# Side-chain swaps in a nanobody against a sigma factor domain protein

An arginine projects from a helix of the target, offering a long stem to pack against and a charged tip for salt bridges and hydrogen bonds. The target is an RNA polymerase sigma factor 70 region 4 type 2 domain-containing protein, and the binder is a nanobody. Every structure here is computed, and every outcome is inferred from those models rather than measured.

Target: MTEQGTTRDPEARFEALAHVVVEPLHRYLVRRADADVVDDVLSETLLVLWRRIDDVPGLGAGPAVDPDDVLPWCYGVARGCLANARRADRRRLRLVERLTRTHEALPTAPTVHTDLHTALDKLGALDREVVLLWAWEELAPRQIAQVTGMTSNAVSIRLHRAKKKLAGLLERKNSALAGHETSEGRSSR

Starting nanobody: EVQLVESGGRLVRTGGSLRLSCAASGDTFNIIAMGWFRQAPGKEREVVAEILWYSDSTWHADFVKGRFTISRDNAKNTVYLQMNSLKPEDTAVYYCAAVTLAGDDGKYNHWGQGTQVTVSS

Folding the sequences together gives this model.
């Protein structure tokens, strides 16, 4: 007797996963990258998910896909693909600098945002990502740990410190909002 | 944690070929790039080639142009450096290295022990 599940077809499993994760992955990337690279990075992310469908935690043989089970891992893939895109771009930029014999880099993307983006830029890259995963993707520390390859305890410590640092930076820069009560929001409801 | 194990370095004649291998183990999910570096006696370590883990995009230094090729076997978490048309100037210790997401932005933070390549006339 065959042990065939309801969905062992890799294409069907991938389609079920994609229906659940494409929009969250797109939002994740839009929040972190310029519009002209989002589609390319999303495509790369989906290719990795296709190749590694058997590695996706919580993806069973059935048609039901629970976003909470699969999304942290998929965000981790997207984070890696985005890091690769940025790394490729930095290497191209260094080549241009050598060809022109000037330290004047290609224009960086304009700083479009306010004190918040400046404050986020003062965090280390890992602390910034931990805060963004918590604030925008609304992940719990254990899910952030899965995205970033850290322990849940390390995430909680980093998140606490990063939120305090951001709050301090924003309060010094924005006296008009000095009365705002708290920047130490809870991760739980 | 990521561990890197190199193999394949040996003595070869000028004009010869050699393939280096680097097997990655541990938390390979966190790897975003792998590369080959070399250090000749009395010289600074220099990057030879890099492969991006998720996109398979490659880059090679100009001084190995057309002679060396970095590649990856996805199934084995192994990166190779195919070295052709070897010259005495290629004599060096070759290091495999990895960039992981857990480290500083973009820096190689895991290193193998190195494998000696010697090219004789």
């Amino acid at each position: 007797m065959t042990e065939q599940g309801t969905t062992r077809d890799p294409e069907a499993r991938f389609e079920a996963l994609a229906h659940v994760v494409v929009e969250p992955l797109h939002r994740y990337l839009v929040r972190r990258a310029d519009a002209d690279v989002v589609d390319d990075v999303l495509s790369e992310t989906l290719l990795v998910l296709w190749r590694r469908i058997d590695d996706v935690p919580g993806l069973g043989a059935g048609p039901a896909v629970d976003p909470d089970d699969v999304l942290p891992w998929c965000y981790g893939v997207a984070r890696g693909c985005l890091a690769n895109a940025r790394r490729a771009d930095r290497r191209r930029l260094r080549l241009v600098e050598r060809l022109t014999r000037t330290h004047e880099a290609l224009p960086t993307a304009p700083t479009v945002h306010t004190d918040l983006h400046t404050a986020l830029d003062k965090l280390g890259a890992l602390d910034r990502e931990v805060v963004l995963l918590w604030a925008w993707e609304e992940l719990a520390p254990r899910q952030i740990a899965q995205v970033t390859g850290m322990t849940s305890n390390a995430v909680s410590i980093r998140l606490h410190r990063a939120k305090k640092k951001l709050a301090g930076l924003l309060e010094r820069k924005n006296s008009a909002l000095a009365g705002h009560e708290t920047s130490e929001g809870r991760s739980s409801r | 944690e990521v561990q890197l194990v190199e193999s394949g370095g040996r003595l070869v004649r000028t004009g010869g070929s050699l393939r280096l291998s680097c097997a990655a183990s541990g938390d390979t999910f966190n790897i975003i790039a792998m590369g080959w570096f070399r250090q000749a006696p009395g010289k600074e370590r220099e990057v030879v080639a890099e492969i991006l883990w998720y996109s398979d995009s490659t880059w090679h230094a100009d001084f190995v142009k057309g002679r060396f090729t970095i590649s990856r076997d996805n199934a084995k978490n192994t990166v190779y450096l195919q070295m052709n048309s070897l010259k005495p100037e290629d004599t060096a210790v070759y290091y495999c290295a990895a960039v992981t997401l857990a480290g500083d932005d973009g820096k190689y933070n895991h290193w193998g022990q190195g494998t000696q390549v010697t090219v004789s006339s």

Numbering runs sequentially along each chain, without an antibody scheme. The arginine is target R87, which, like nearby R91, forms a salt bridge with E50 in the binder's second binding loop, CDR2. In the same loop, Y54 lies against target V48, V77, G80, C81 and N84. Binder F29 and I32 provide packing from CDR1, while L101 in CDR3 meets target R79. This design is the first running best.

## Round 1: N30Q + A33E + D105M

N30Q + A33E + D105M is a far poorer predicted binder than the start. In CDR1, Q30 rests on target G149 and E33 forms salt bridges with target R87 and R91. In CDR3, the M105 backbone bonds to R87. However, binder E50 loses its salt bridge and packing with R87, and binder L52 also loses packing there. The new glutamate may be competing with the existing one.

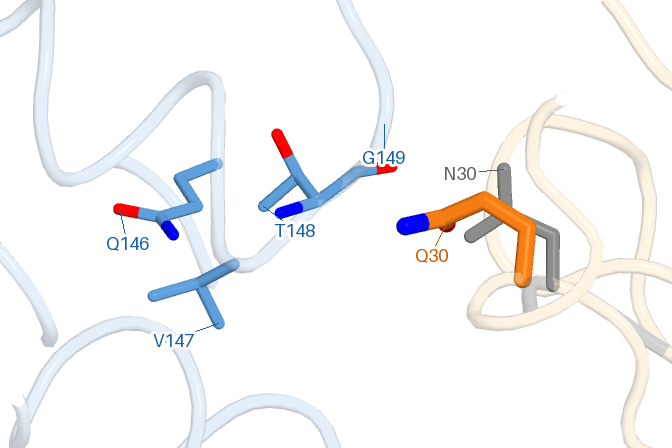
N30Q is shown near target Q146 to G149, with the old side chain gray, the new one orange and target residues blue. Each close-up shows one of several predicted models, with close polar atoms joined by dashes; the text counts only contacts that most of the models share.

## Round 2: N30T + Y54S + S55Y

N30T + Y54S + S55Y gives a much poorer predicted binder. Binder S54 touches target E44 but gives up the tyrosine's broad packing and backbone bond to target N84. Binder Y55 finds no lasting partner, and T30 only grazes target G149. A ring one position along apparently cannot replace the lost one.

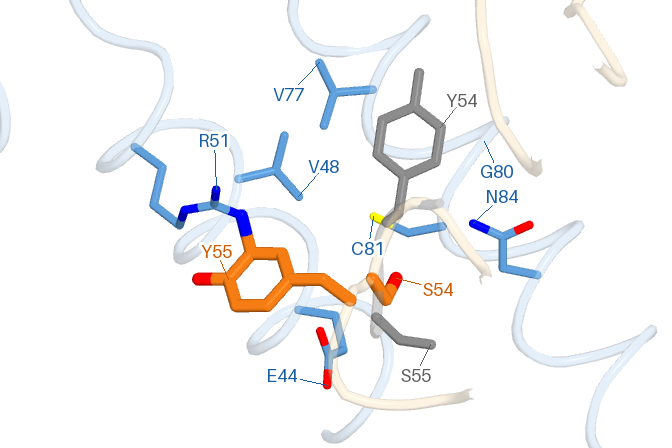
Y54S and S55Y appear with target E44, V48, V77 and N84.

## Round 3: A33V + Y54D

With A33V + Y54D, predicted binding falls far below the running best. The swaps enlarge a CDR1 residue beside target R87 and replace the CDR2 ring covering target V48 and V77 with a short acid. Lost packing may matter, but the variant cannot be placed reliably, so its contacts are unknown.

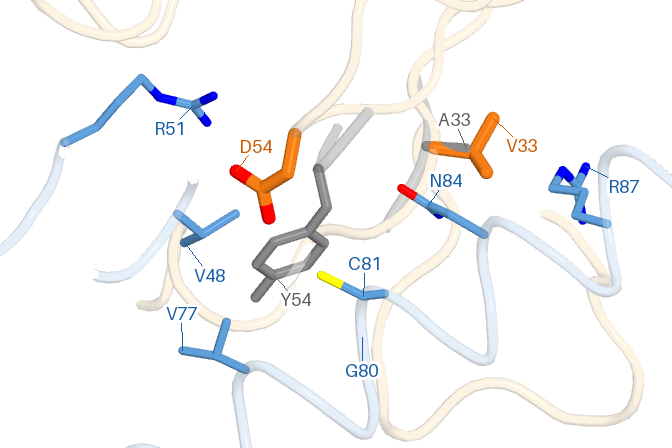
Y54D and A33V are laid onto the earlier pose, near target V48, N84 and R87.

## Round 4: F29W + E50Y + S55H

F29W + E50Y + S55H is a much poorer predicted binder, with no dependable placement. Binder F29 normally packs against target W73, G76 and V77, where tryptophan would need more room. In CDR2, Y50 cannot keep the salt bridges to target R87 and R91, and H55 adds bulk near target E44. Any of these could contribute.

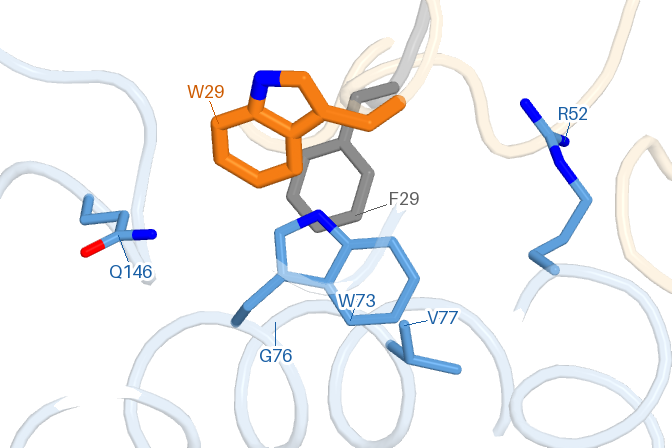
F29W is drawn with target W73, G76 and V77.

## Round 5: F29Y + L52H + Y108S

Combining F29Y + L52H + Y108S yields a far poorer predicted binder whose position is uncertain. The swaps add polarity where binder F29 meets target W73 and binder L52 meets target N84 and R87, and they remove a CDR3 ring near R87. Burying polar groups without partners is one possible cost.

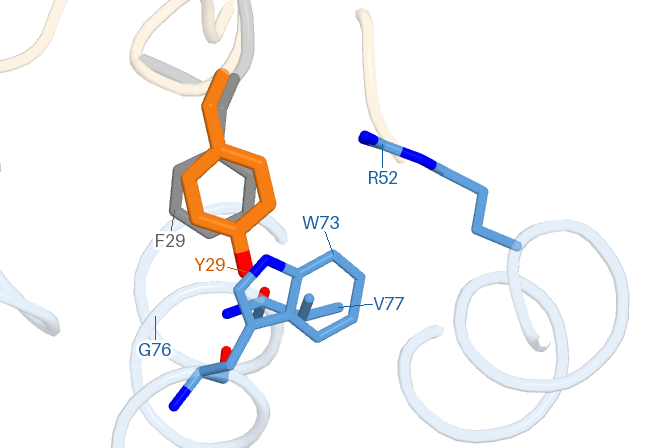
F29Y is overlaid on the earlier pose beside target W73, G76 and V77.

## Round 6: Y54R + L101I + A102L

Y54R + L101I + A102L makes a far poorer predicted binder. Binder R54 keeps contact with target G80, C81 and N84, but loses V48 and V77 and approaches target R52, which probably repels it. In CDR3, I101 still leans on target R79 without the backbone hydrogen bond, and the larger L102 makes only glancing contacts.

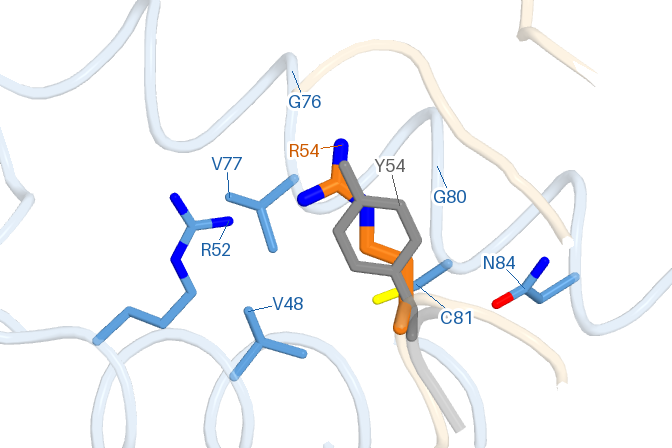
Y54R is shown among target R52, G80, C81 and N84.

## Round 7: E50G + S55R + V99Y

After E50G + S55R + V99Y, the nanobody is a much poorer predicted binder and has no trustworthy pose. CDR2 loses the acid paired with target R87 and R91 and gains a positive charge, while CDR3 gains bulk near R87. Both charge changes seem ill suited to this arginine-rich face.

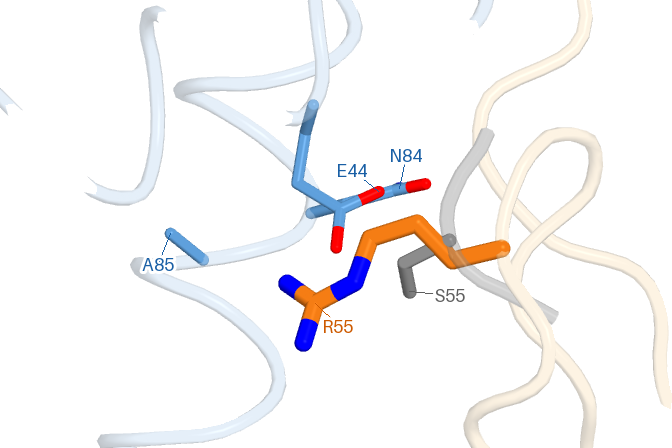
S55R is laid onto the earlier pose near target E44, N84 and A85.

## Round 8: W53N + L101E

The pair W53N + L101E produces a far poorer predicted binder. In the running best, the backbones of binder W53 and L101 bond to target N84 and R79 respectively, and the leucine also packs against R79. Glutamate might seem a natural partner for that arginine, but the model is too uncertain to explain the result.

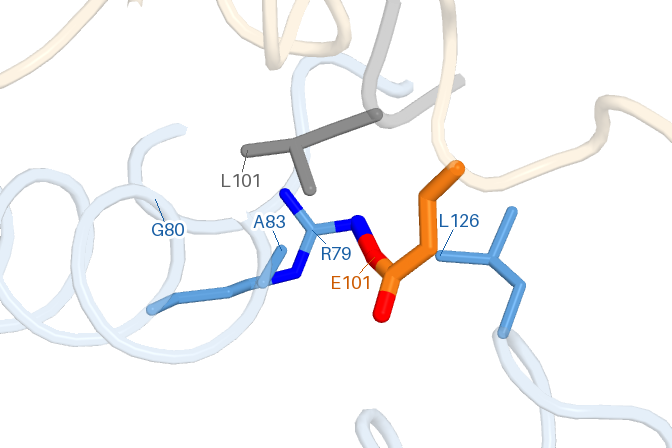
L101E appears with target R79, G80, A83 and L126.

## Round 9: Y54D + D56S

Y54D + D56S is a much poorer predicted binder than the running best. In effect, a CDR2 acid moves from position 56, which has no steady partner, into the tyrosine's place. No reliable pose emerges, perhaps because nothing makes up for the ring's packing.

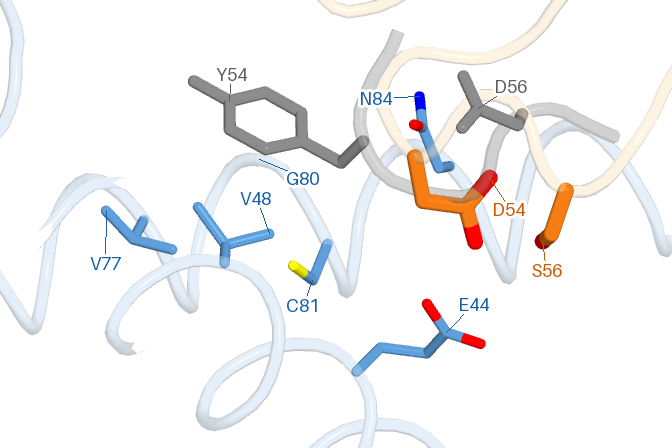
Y54D and D56S are superimposed on the earlier pose with target E44, V48, V77 and N84.

## Round 10: N30H + I32F + Y54H

N30H + I32F + Y54H is a comparable predicted binder, so the start remains the running best. The pose shifts. Binder H54 packs against target V48 and hydrogen bonds to target R52, binder F32 trades target A83 for G80, and binder H30 bonds to the backbone of target Q146. New backbone bonds reach target R51 and R90, while binder F29 leaves target G76, and binder V99 replaces L52 against target R87. Gains and losses appear to cancel.

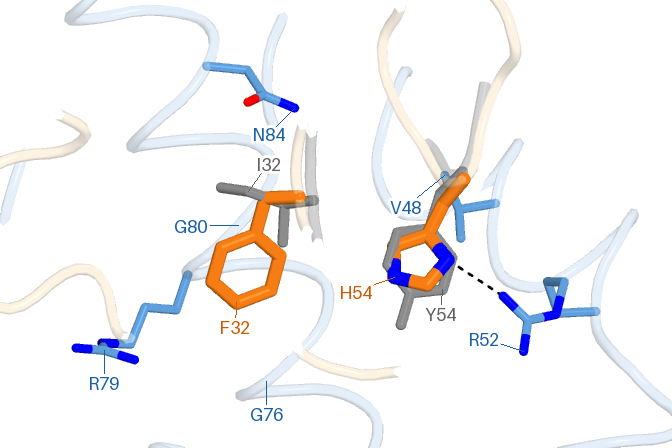
Y54H and I32F are shown near target V48, R52 and G80, with the old binder laid onto the new pose.

## Round 11: E50Y + Y54N

E50Y + Y54N leaves a far poorer predicted binder that cannot be positioned with confidence. CDR2 gives up both the charge facing target R87 and R91 and the ring covering target V48 and V77. Either loss could be responsible.

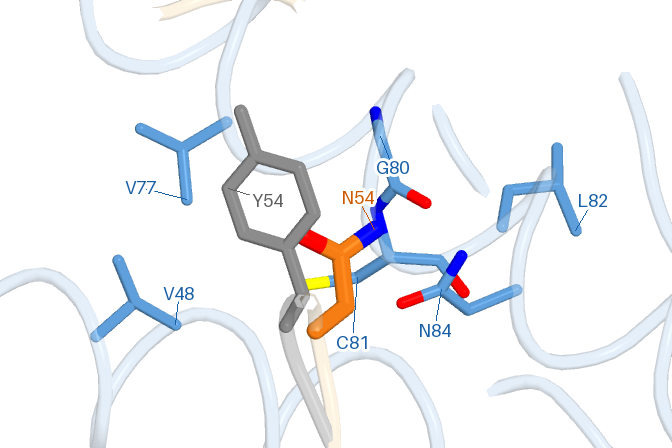
Y54N is laid onto the earlier pose among target V48, V77, C81 and N84.

## Round 12: W59E + K107D

W59E + K107D is a better predicted binder and becomes the running best. In CDR2, E59 keeps the tryptophan's packing against target R91 and adds a salt bridge, while binder N30 gains a hydrogen bond to target R79. In CDR3, neither K107 nor D107 holds a steady contact, though the charge reversal may suit the positive surface at a distance. The two swaps cannot be credited separately, and both carry forward.

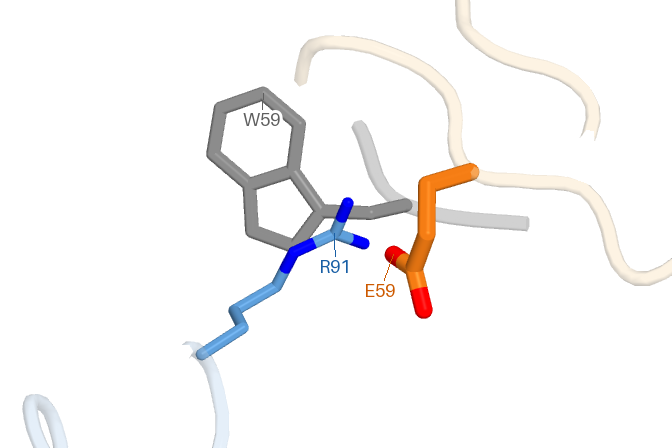
W59E is drawn beside target R91.

## Round 13: I32V + Y54D

Adding I32V + Y54D gives a much poorer predicted binder than the new running best. Valine trims the CDR1 side chain resting on target A83, and aspartate removes the CDR2 ring. Shrinking both may leave too little packing, although there is no dependable pose to confirm it.

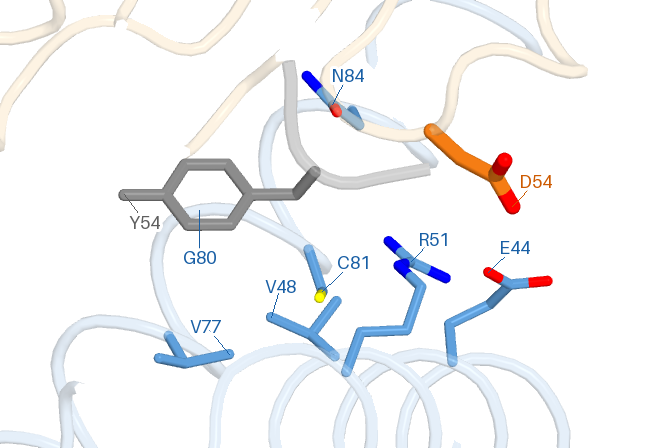
Y54D is overlaid on the earlier pose near target V48, R51, V77 and N84.

## Round 14: N30R + V99Q

With N30R + V99Q, the design is a far poorer predicted binder. Binder R30 exchanges hydrogen bonds to target R79 and T148 for packing and a bond at target G149. Binder Q99 and Y108 gain hydrogen bonds to target R87, but the binder's G106 backbone loses its own. Binder I32 also leaves target A83, and the S55 backbone releases target N84. The new bonds seem not to repay those displaced.

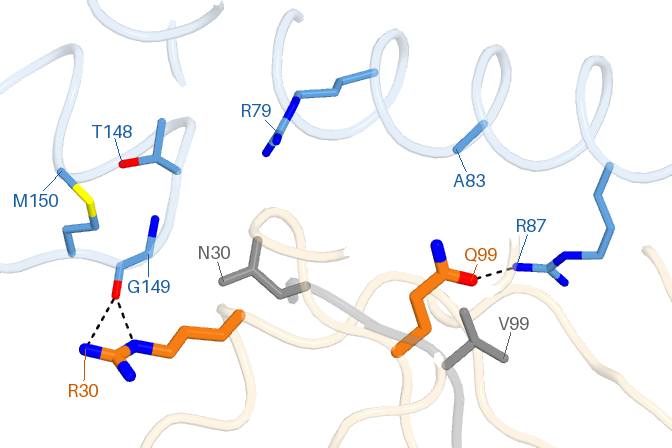
N30R and V99Q appear with target R79, R87, T148 and G149.

## Round 15: Y54D + E59W + G103S

Y54D + E59W + G103S is a better predicted binder, and all three swaps enter the running best. In a shifted pose, binder D54 packs against target V48, forms a salt bridge with target R52 and bonds through its backbone to target R51. The restored binder W59 keeps packing against target R91 without the salt bridge.

CDR3 gains hydrogen bonds from the S103 backbone to target R79, from the A102 backbone to that of target T148, and from D104 to the backbone of target L126. In CDR1, N30 loses its bonds and I32 moves from target A83 to G80. Since Y54D accompanies large predicted losses in rounds 3, 9 and 13, its value probably depends on the surrounding sequence and this pose.

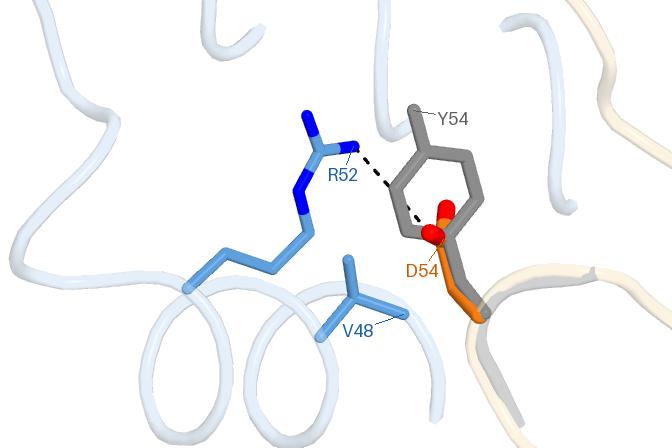
Y54D is shown with target V48 and R52, with the old binder laid onto the new pose.

## Round 16: L52I + A102E + G106S

L52I + A102E + G106S proves a much poorer predicted binder and is not kept. Binder positions 102 and 106 lose their backbone bonds to target T148 and R87. The pose changes, with binder residue 52 meeting target H160 instead of N84 and binder D54 losing its bond to target R51. The CDR3 fit may rely on small residues, though I52 could also be responsible.

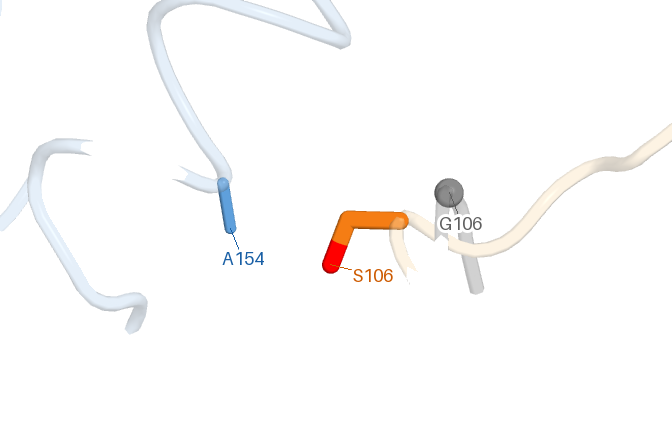
G106S is drawn with target A154, with the old binder laid onto the new pose.

## Y54D + G103S + K107D and the target's preferences

The overall best comes from round 15. It carries Y54D + G103S + K107D, has a confidently modelled interface and is a far better predicted binder than the start.

Final nanobody: EVQLVESGGRLVRTGGSLRLSCAASGDTFNIIAMGWFRQAPGKEREVVAEILWDSDSTWHADFVKGRFTISRDNAKNTVYLQMNSLKPEDTAVYYCAAVTLASDDGDYNHWGQGTQVTVSS

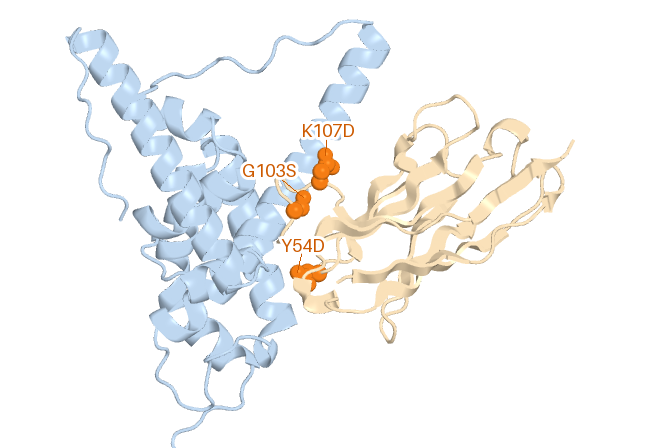
The whole final complex shows the target in pale blue, the binder in pale orange and the side chains that differ from the start as orange spheres.

The predictions favor acids placed to meet the target's arginines: binder E50 with R87 and R91, binder D54 with R52, and binder D107 with R90. Position 54 depends on context, with tyrosine suiting the starting pose, and histidine or aspartate accommodated alongside other swaps in shifted poses. Nonpolar binder side chains supply packing, with I32 on target G80, L52 on target N84, V99 and Y108 on target R87, and L101 on target R79 and T148. Binder position 59 can meet target R91 with either tryptophan or glutamate.

The favored CDR3 keeps small residues at 102, 103 and 106, where its backbone bonds to the target. Because the swaps come in groups, the cautions are inferences: avoid removing E50 or crowding it with another acid, adding arginine at binder positions 30, 54 or 55, and giving up ring packing or backbone bonds without compensating contacts.